# Reshaping a nanobody against L-threonylcarbamoyladenylate synthase

An arginine on a strand, flanked by valine and isoleucine, marks this site on L-threonylcarbamoyladenylate synthase from an unclassified Hydrogenobaculum. The site also takes in a lysine-rich loop that leads into hydrophobic residues, and a loop with a glycine between glutamates.

Target sequence: MAFDVKKINEEGVIDSAIYILNKNMPICSPTDTIYGVLAIDNEEAQELLYKIRRPSKKPFLRLLPDIDFLEMYGFKPNDKVFELSKLEGVSIIIKAQDKSLGFRIPQKGFIKELLDKLKKPLLAPSCNKEGEPPAKSIEEAISYFKDEIPLYIDGGFIESPPSTIVEIEQNTIKIVREGMSIDKVKELINKL

Starting nanobody: EVQLVESGGGLVQAGESLRLSCAASGSILQEYDVGWYRQPPGKQREGVAAINRDYLTDYAESVKGRFAISKANAKNTVYLQMNSLRPEDTAVYYCKVFKGGKDYWGQGTQVTVSS

Here is the predicted structure of the unmutated complex.
């Protein structure tokens, strides 16, 4: 199977991405942090993504178009989750009893435009084979996946600080990794 | 050269708790997914808990709600907190890292739970 490479600013690139994603196939794309392998969060697309990206079937981070999509996963956002989710580069692990969900809501860039038009959550692991370092360029992404991914969106060389990760269980907030927006995260937590 | 060293095993009574540690060389645990596995007497090795680079965790059904996996930021260490231990939790416990297409295992630590 062949694959296409399109530049991030190419006309129609978002429509091309949505077409592939709605066929339950993955794409490689810039996110708000690094390159990701993106797929719609349904059973068919998830099984393919496990096969090519994470054979161990360990859980994926999700990118959500907005906070209302948490209800798909059986979680209702409280004010803390809502306010933290608006911060750039902040990932939230929301936990209840024996289930959890890791997600981020991109605030800007190509990925936000894609999500706004797609209106579906995306599975979004980093763009690499399991056990390997994340791709920083489309050339590295292609070397990992070749024609296993039908579309690669070229955003150039991408290197980013890690996201800040906040774990929320009921009303307890815990910073488990410091990264982007950490000062704003700490400020917000102190107000609550 | 991945080196993994488990510790914290021992003999305990049912209902008690233990905390296992897995120390790794370098910064390996920050960059790669880490899992705890166990091998009960006379049985095959089975997955127990895992934590990935995004701090997302996964647990075997038999330990959900009782065991918790975590990372220590500055210590290059992954922990397995085991609460409400049962005799069927008796096993040799191993940590594992998958790197570069290869599994790296520690030597294991024995956990024995008496009734």
């Amino acid at each position: 199977m062949a694959f296409d490479v399109k530049k991030i600013n190419e006309e129609g690139v978002i429509d091309s991405a949505i077409y592939i994603l709605n066929k339950n196939m993955p794409i490689c794309s810039p996110t708000d942090t690094i390159y990701g392998v993106l797929a719609i969060d349904n059973e068919e697309a998830q099984e393919l993504l496990y096969k090519i990206r994470r054979p161990s079937k360990k859980p994926f981070l999700r990118l959500l178009p907005d906070i209302d999509f948490l209800e798909m996963y059986g979680f209702k956002p409280n004010d803390k989750v809502f306010e933290l989710s608006k911060l750039e580069g902040v990932s939230i692990i929301i936990k209840a009893q024996d289930k959890s969900l890791g997600f981020r809501i991109p605030q800007k860039g190509f990925i936000k435009e894609l999500l706004d038009k797609l209106k579906k959550p995306l599975l979004a692991p980093s763009c690499n084979k399991e056990g390997e370092p994340p791709a920083k360029s489309i050339e590295e992404a292609i070397s990992y996946f070749k024609d296993e991914i039908p579309l690669y969106i070229d955003g150039g060389f991408i290197e980013s600080p890690p996201s800040t990760i906040v774990e929320i269980e009921q009303n307890t907030i815990k910073i488990v990794r410091e990264g982007m927006s950490i000062d704003k995260v700490k400020e917000l937590i102190n107000k609550l | 050269e991945v080196q993994l060293v488990e510790s914290g095993g021992g003999l305990v009574q049912a209902g008690e708790s233990l905390r296992l540690s897995c120390a790794a060389s370098g910064s390996i645990l920050q960059e790669y997914d880490v899992g705890w596995y166990r091998q009960p007497p006379g049985k095959q090795r089975e997955g127990v808990a895992a934590i990935n680079r995004d701090y997302l965790t996964d647990y075997a059904e038999s330990v959900k709600g009782r065991f918790a996996i975590s990372k220590a930021n500055a210590k290059n260490t992954v922990y397995l907190q085991m609460n409400s231990l049962r005799p069927e939790d008796t096993a040799v416990y191993y940590c594992k890292v998958f790197k570069g297409g290869k599994d790296y295992w520690g030597q294991g630590t024995q956990v024995t739970v008496s009734s």

All structures and outcomes here come from a computer model of the interface, and none is measured. Numbering is sequential along each chain rather than by an antibody scheme. Every mutation is in the nanobody, and each variant is built on the running best and compared with it.

## 1. Asp54 to Met, Leu56 to Val

Together, these CDR2 mutations are predicted to impair binding severely, and no reliable pose emerges. Asp54 lightly touches the target's Leu61, Ile93, Ile165 and Arg177, while Leu56 rests on its Pro59, Phe60, Leu61 and Ile93. Lost charge or shorter hydrophobic reach could be responsible.

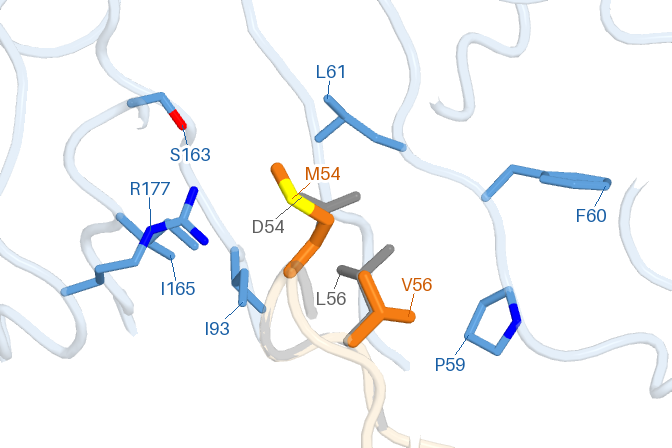
Asp54 to Met and Leu56 to Val, overlaid on the earlier pose near target Phe60 and Arg177, with old side chains gray, new ones orange and target residues blue. In every panel, a dashed line is a polar contact in that particular model; only those that persist from model to model count as bonds in the text.

## 2. Phe98 to Val

This CDR3 mutation is predicted to diminish binding. Phenylalanine covers the target's Glu130 and Gly131, whereas the smaller valine keeps only Gly131. A new salt bridge from Asp54 to target Arg177 apparently does not compensate.

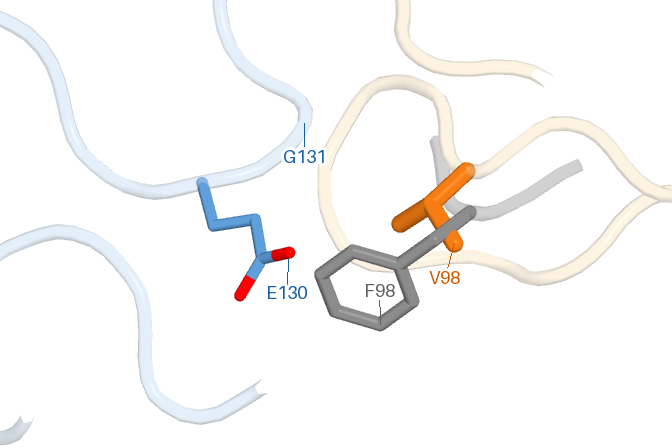
Phe98 to Val beside target Glu130 and Gly131.

## 3. Thr57 to Pro

Proline here is predicted to diminish binding sharply, with no dependable pose. Thr57 only grazes the target's Pro59, so lost contact explains little. Proline's restricted backbone may distort CDR2.

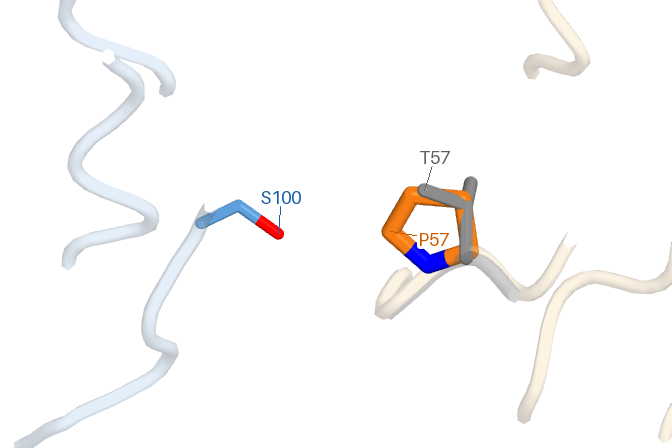
Thr57 to Pro near target Ser100.

## 4. Asp54 to Glu, Thr57 to Asp

The pair is predicted to impair binding greatly, and the model cannot place the nanobody with confidence. Both original residues touch the target only lightly. Glutamate may be too long near target Arg177, or the added charge at 57 may be unwelcome.

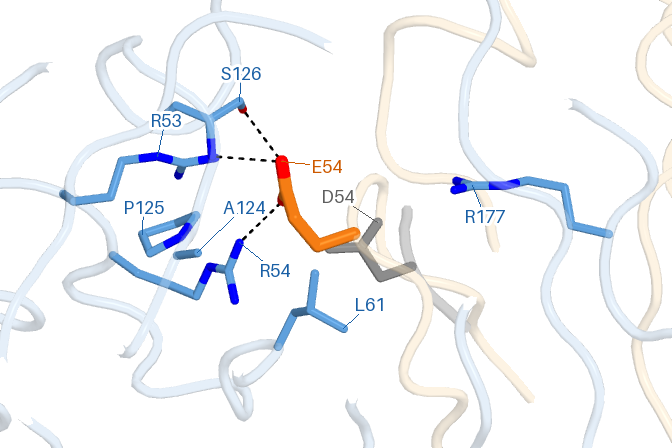
Asp54 to Glu near target Arg54, Leu61 and Arg177.

## 5. Gly100 to Pro

A steep drop in binding is predicted, without a trustworthy pose. Gly100 in CDR3 makes a backbone-to-backbone hydrogen bond with the target's Gly131. Proline lacks an amide hydrogen and cannot adopt many of glycine's conformations, either of which could disrupt that pairing.

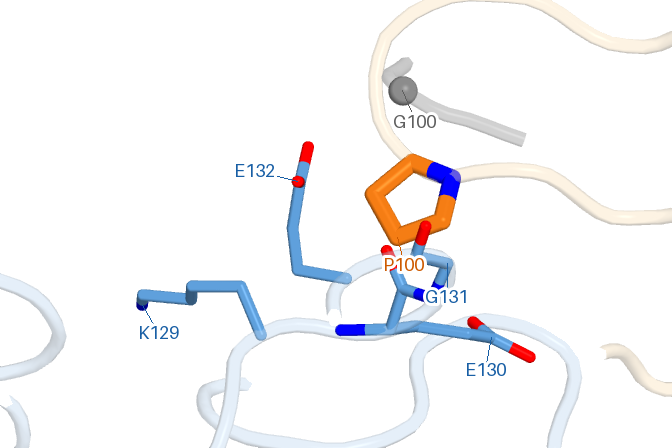
Gly100 to Pro, overlaid on the earlier pose beside target Lys129 through Glu132.

## 6. Asp33 to Asn, Leu56 to Val

This combination is predicted to diminish binding drastically and yields no credible pose. Asp33 in CDR1 lies near the target's Glu130, so neutralizing it should ease repulsion. Any such benefit seems outweighed, whether by losing the acid or by shortening Leu56 against the hydrophobic patch.

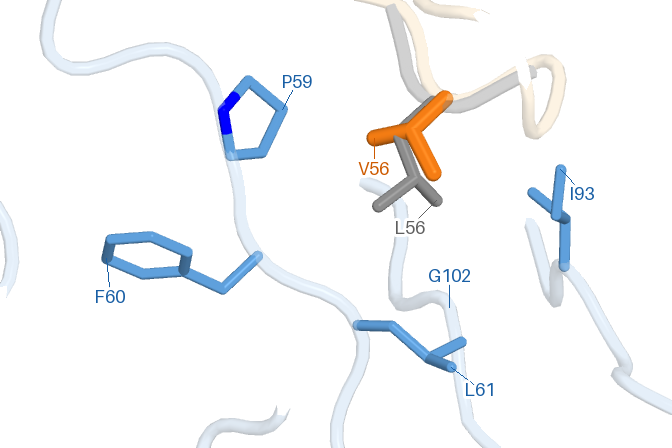
Leu56 to Val, overlaid on the earlier pose near target Pro59, Phe60, Leu61 and Ile93.

## 7. Tyr55 to Ala, Phe98 to Thr

These mutations are predicted to impair binding heavily, leaving the pose unresolved. Tyr55 in CDR2 lies on the target's Ile165, Val176 and Arg177, and Phe98 on its Glu130 and Gly131. Removing both rings probably sacrifices too much packing.

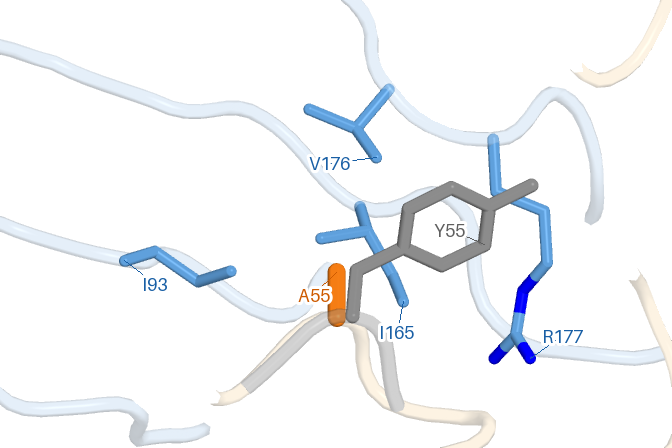
Tyr55 to Ala facing target Ile165, Val176 and Arg177.

## 8. Ala50 to Gly, Asn52 to Ser

These CDR2 mutations are predicted to improve binding, and the variant becomes the running best. Ala50's packing on target Lys58 and Asn52's hydrogen bond to the target's Pro59 backbone give way to light contact with Lys58. Meanwhile, Asp54 gains a salt bridge with target Arg177. Smaller residues may let the loop settle better, though neither can be credited alone.

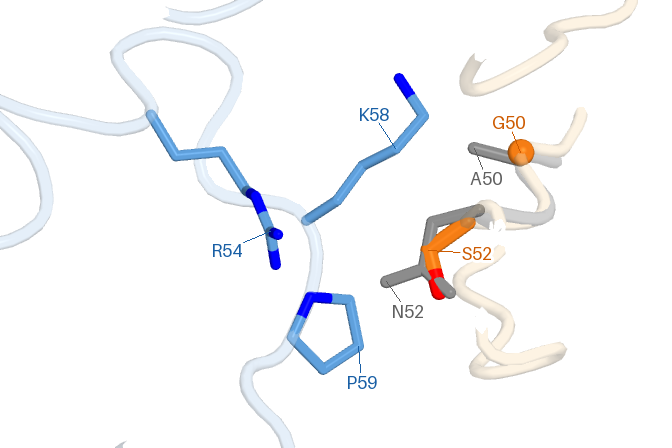
Ala50 to Gly and Asn52 to Ser near target Arg54, Lys58 and Pro59.

## 9. Gly50 to Ala, Tyr55 to Met

The model predicts that this pair diminishes binding. Alanine restores packing on target Lys58. Methionine keeps the target's Ile165 and Val176 but loses tyrosine's packing on Arg177 and its hydrogen bond to the Val176 backbone. Those losses are a plausible cause, although alanine may contribute.

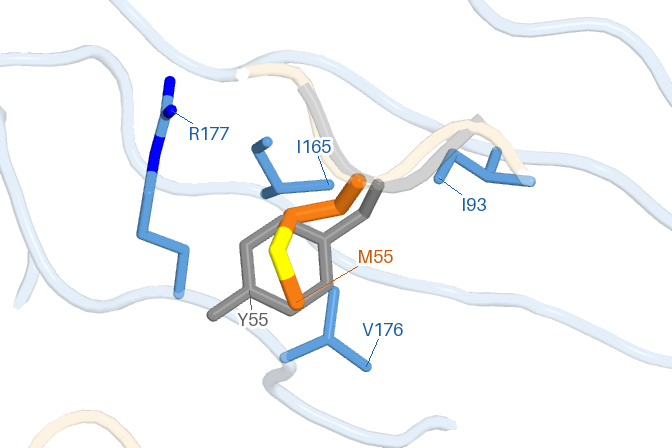
Tyr55 to Met against target Ile165, Val176 and Arg177.

## 10. Phe98 to Val

On the Gly50 and Ser52 background, this mutation is predicted to boost binding and is carried forward. Valine now keeps target Glu130 and gives up Gly131, while Tyr55 loses its packing on target Ile165. The contacts do not explain the gain, but the contrast with variant 2 suggests that the preference here depends on CDR2.

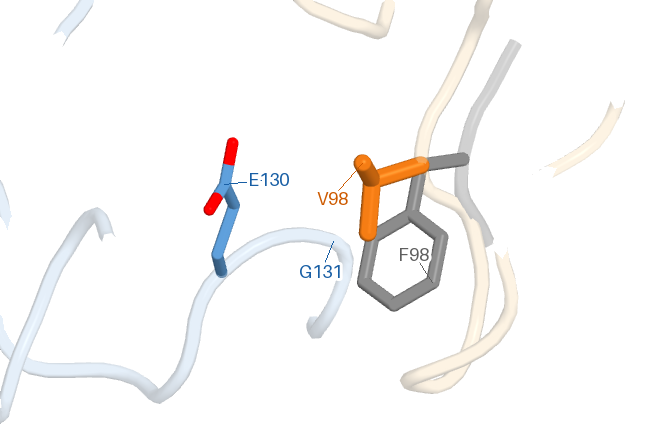
Phe98 to Val next to target Glu130 and Gly131.

## 11. Tyr32 to Leu

Leucine at this CDR1 position is predicted to improve binding and joins the running best. Like tyrosine, it sits on target Gly131. Elsewhere, Asp33 gains packing on target Arg54 and Leu56 on target Gly102, and Lys99 hydrogen-bonds to the Gly131 backbone as Gly100 lets go. The smaller side chain may allow a snugger overall fit.

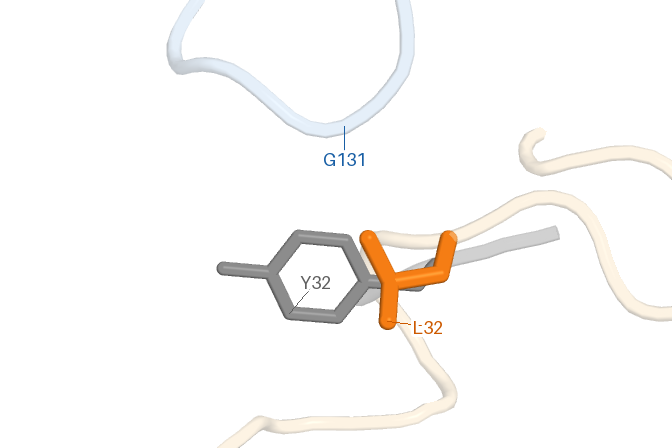
Tyr32 to Leu against target Gly131.

## 12. Gly100 to Arg

Arginine here is predicted to impair binding. It packs on the target's Glu132, replacing glycine's backbone hydrogen bond, but forms no salt bridge. Asp33's packing on target Arg54 and Lys99's bond to target Gly131 also disappear. As with proline, the loop may need glycine's flexibility.

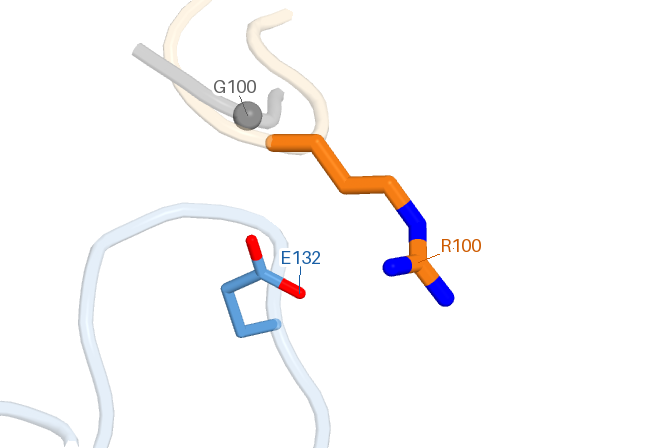
Gly100 to Arg beside target Glu132.

## 13. Arg53 to Ser

This CDR2 mutation is predicted to leave binding about the same, so Arg53 stays. Arginine lies against the target's Pro134, whereas serine just brushes its Arg54 and Arg177. Asp33 adds packing on target Glu130. The Pro134 contact appears dispensable.

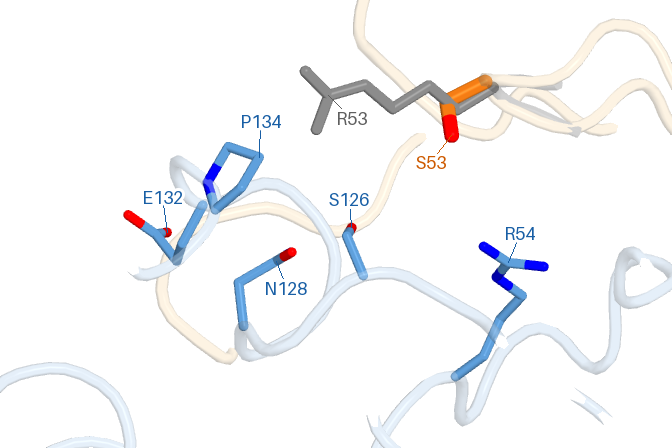
Arg53 to Ser near target Arg54, Glu132 and Pro134.

## 14. Leu56 to Val

Little change in binding is predicted, and leucine is retained. Valine keeps the target's Pro59 and Gly102 but no longer reaches Phe60, Leu61 or Ile93. This tolerance casts suspicion on the accompanying mutations in variants 1 and 6, though their background differs.

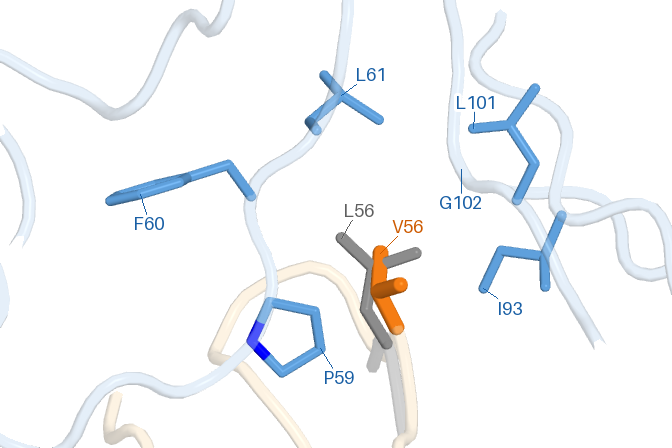
Leu56 to Val among target Pro59, Phe60, Leu61, Ile93 and Gly102.

## 15. Ser52 to Arg

This mutation is predicted to diminish binding severely, and no convincing pose is found. Serine fits lightly beside the target's Arg54, Lys58 and Pro59. Arginine would likely crowd that space and repel the basic side chains.

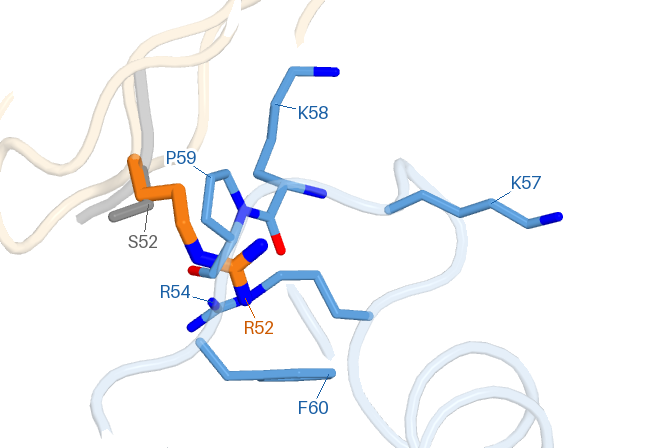
Ser52 to Arg, overlaid on the earlier pose near target Arg54, Lys58 and Pro59.

## 16. Leu56 to Lys

Lysine is predicted to impair binding dramatically, with no reliable placement. Leucine nestles among the target's Pro59, Phe60, Leu61, Ile93 and Gly102. Since valine is tolerated, the likely problem is burying a charge in nonpolar surroundings.

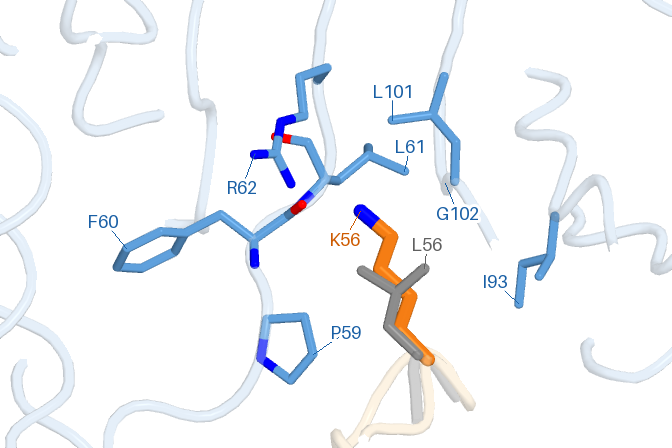
Leu56 to Lys, overlaid on the earlier pose near target Phe60, Leu61 and Ile93.

## 17. Tyr55 to Arg

The prediction is that this mutation diminishes binding. Tyrosine packs on the target's Val176 and Arg177, while arginine packs on Ile165 and Val176 and probably repels nearby Arg177. Arg53 gains a backbone hydrogen bond to Arg177, but Tyr37 and Lys99 lose their hydrogen bonds to target Lys58 and Gly131, respectively.

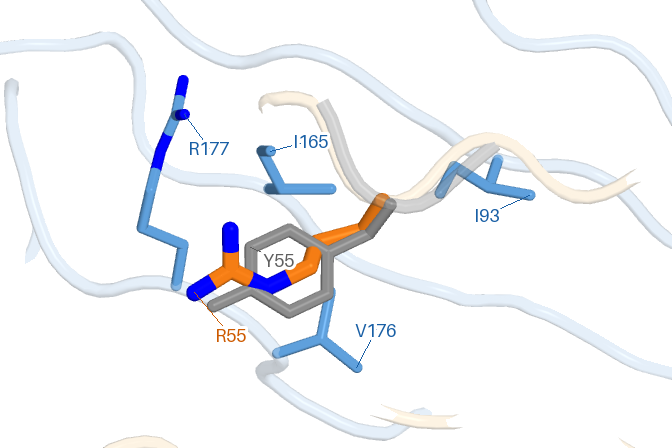
Tyr55 to Arg near target Ile165, Val176 and Arg177.

## What this target wants

The overall best is variant 11, which carries Tyr32 to Leu, Ala50 to Gly, Asn52 to Ser and Phe98 to Val. It has a confidently modelled interface and is predicted to bind far better than the starting nanobody.

Final sequence: EVQLVESGGGLVQAGESLRLSCAASGSILQELDVGWYRQPPGKQREGVAGISRDYLTDYAESVKGRFAISKANAKNTVYLQMNSLRPEDTAVYYCKVVKGGKDYWGQGTQVTVSS

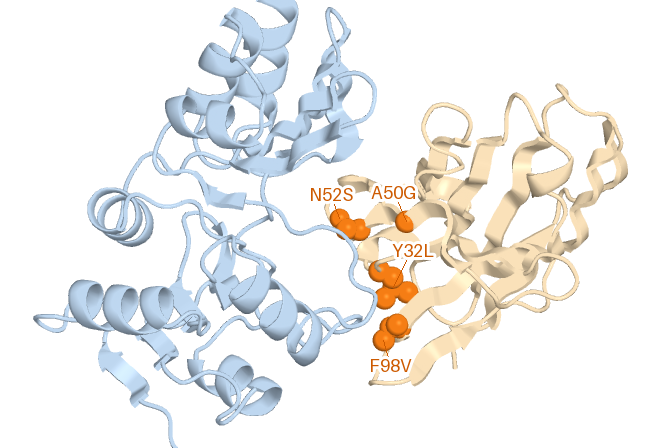
The final complex, with the target pale blue, the nanobody pale orange and side chains that differ from the start as orange spheres.

In CDR2, the predictions favor Asp54 to form a salt bridge with target Arg177, Tyr55 to cover target Val176 and Arg177, and leucine or valine at 56 for the hydrophobic patch. They favor small residues at 50 and 52 as a pair, while 53 accepts arginine or serine.

Along the target's Glu130 to Glu132 loop, they favor Leu32, Val98 once CDR2 is trimmed, and a flexible Gly100, with Lys99 bonding to the target backbone. Asp33 bridges to target Arg54 despite nearby Glu130, and framework Tyr37 hydrogen-bonds to target Lys58.

The predictions argue against positive charge at nanobody positions 52, 55, 56 and 100, and against proline at 57 or 100.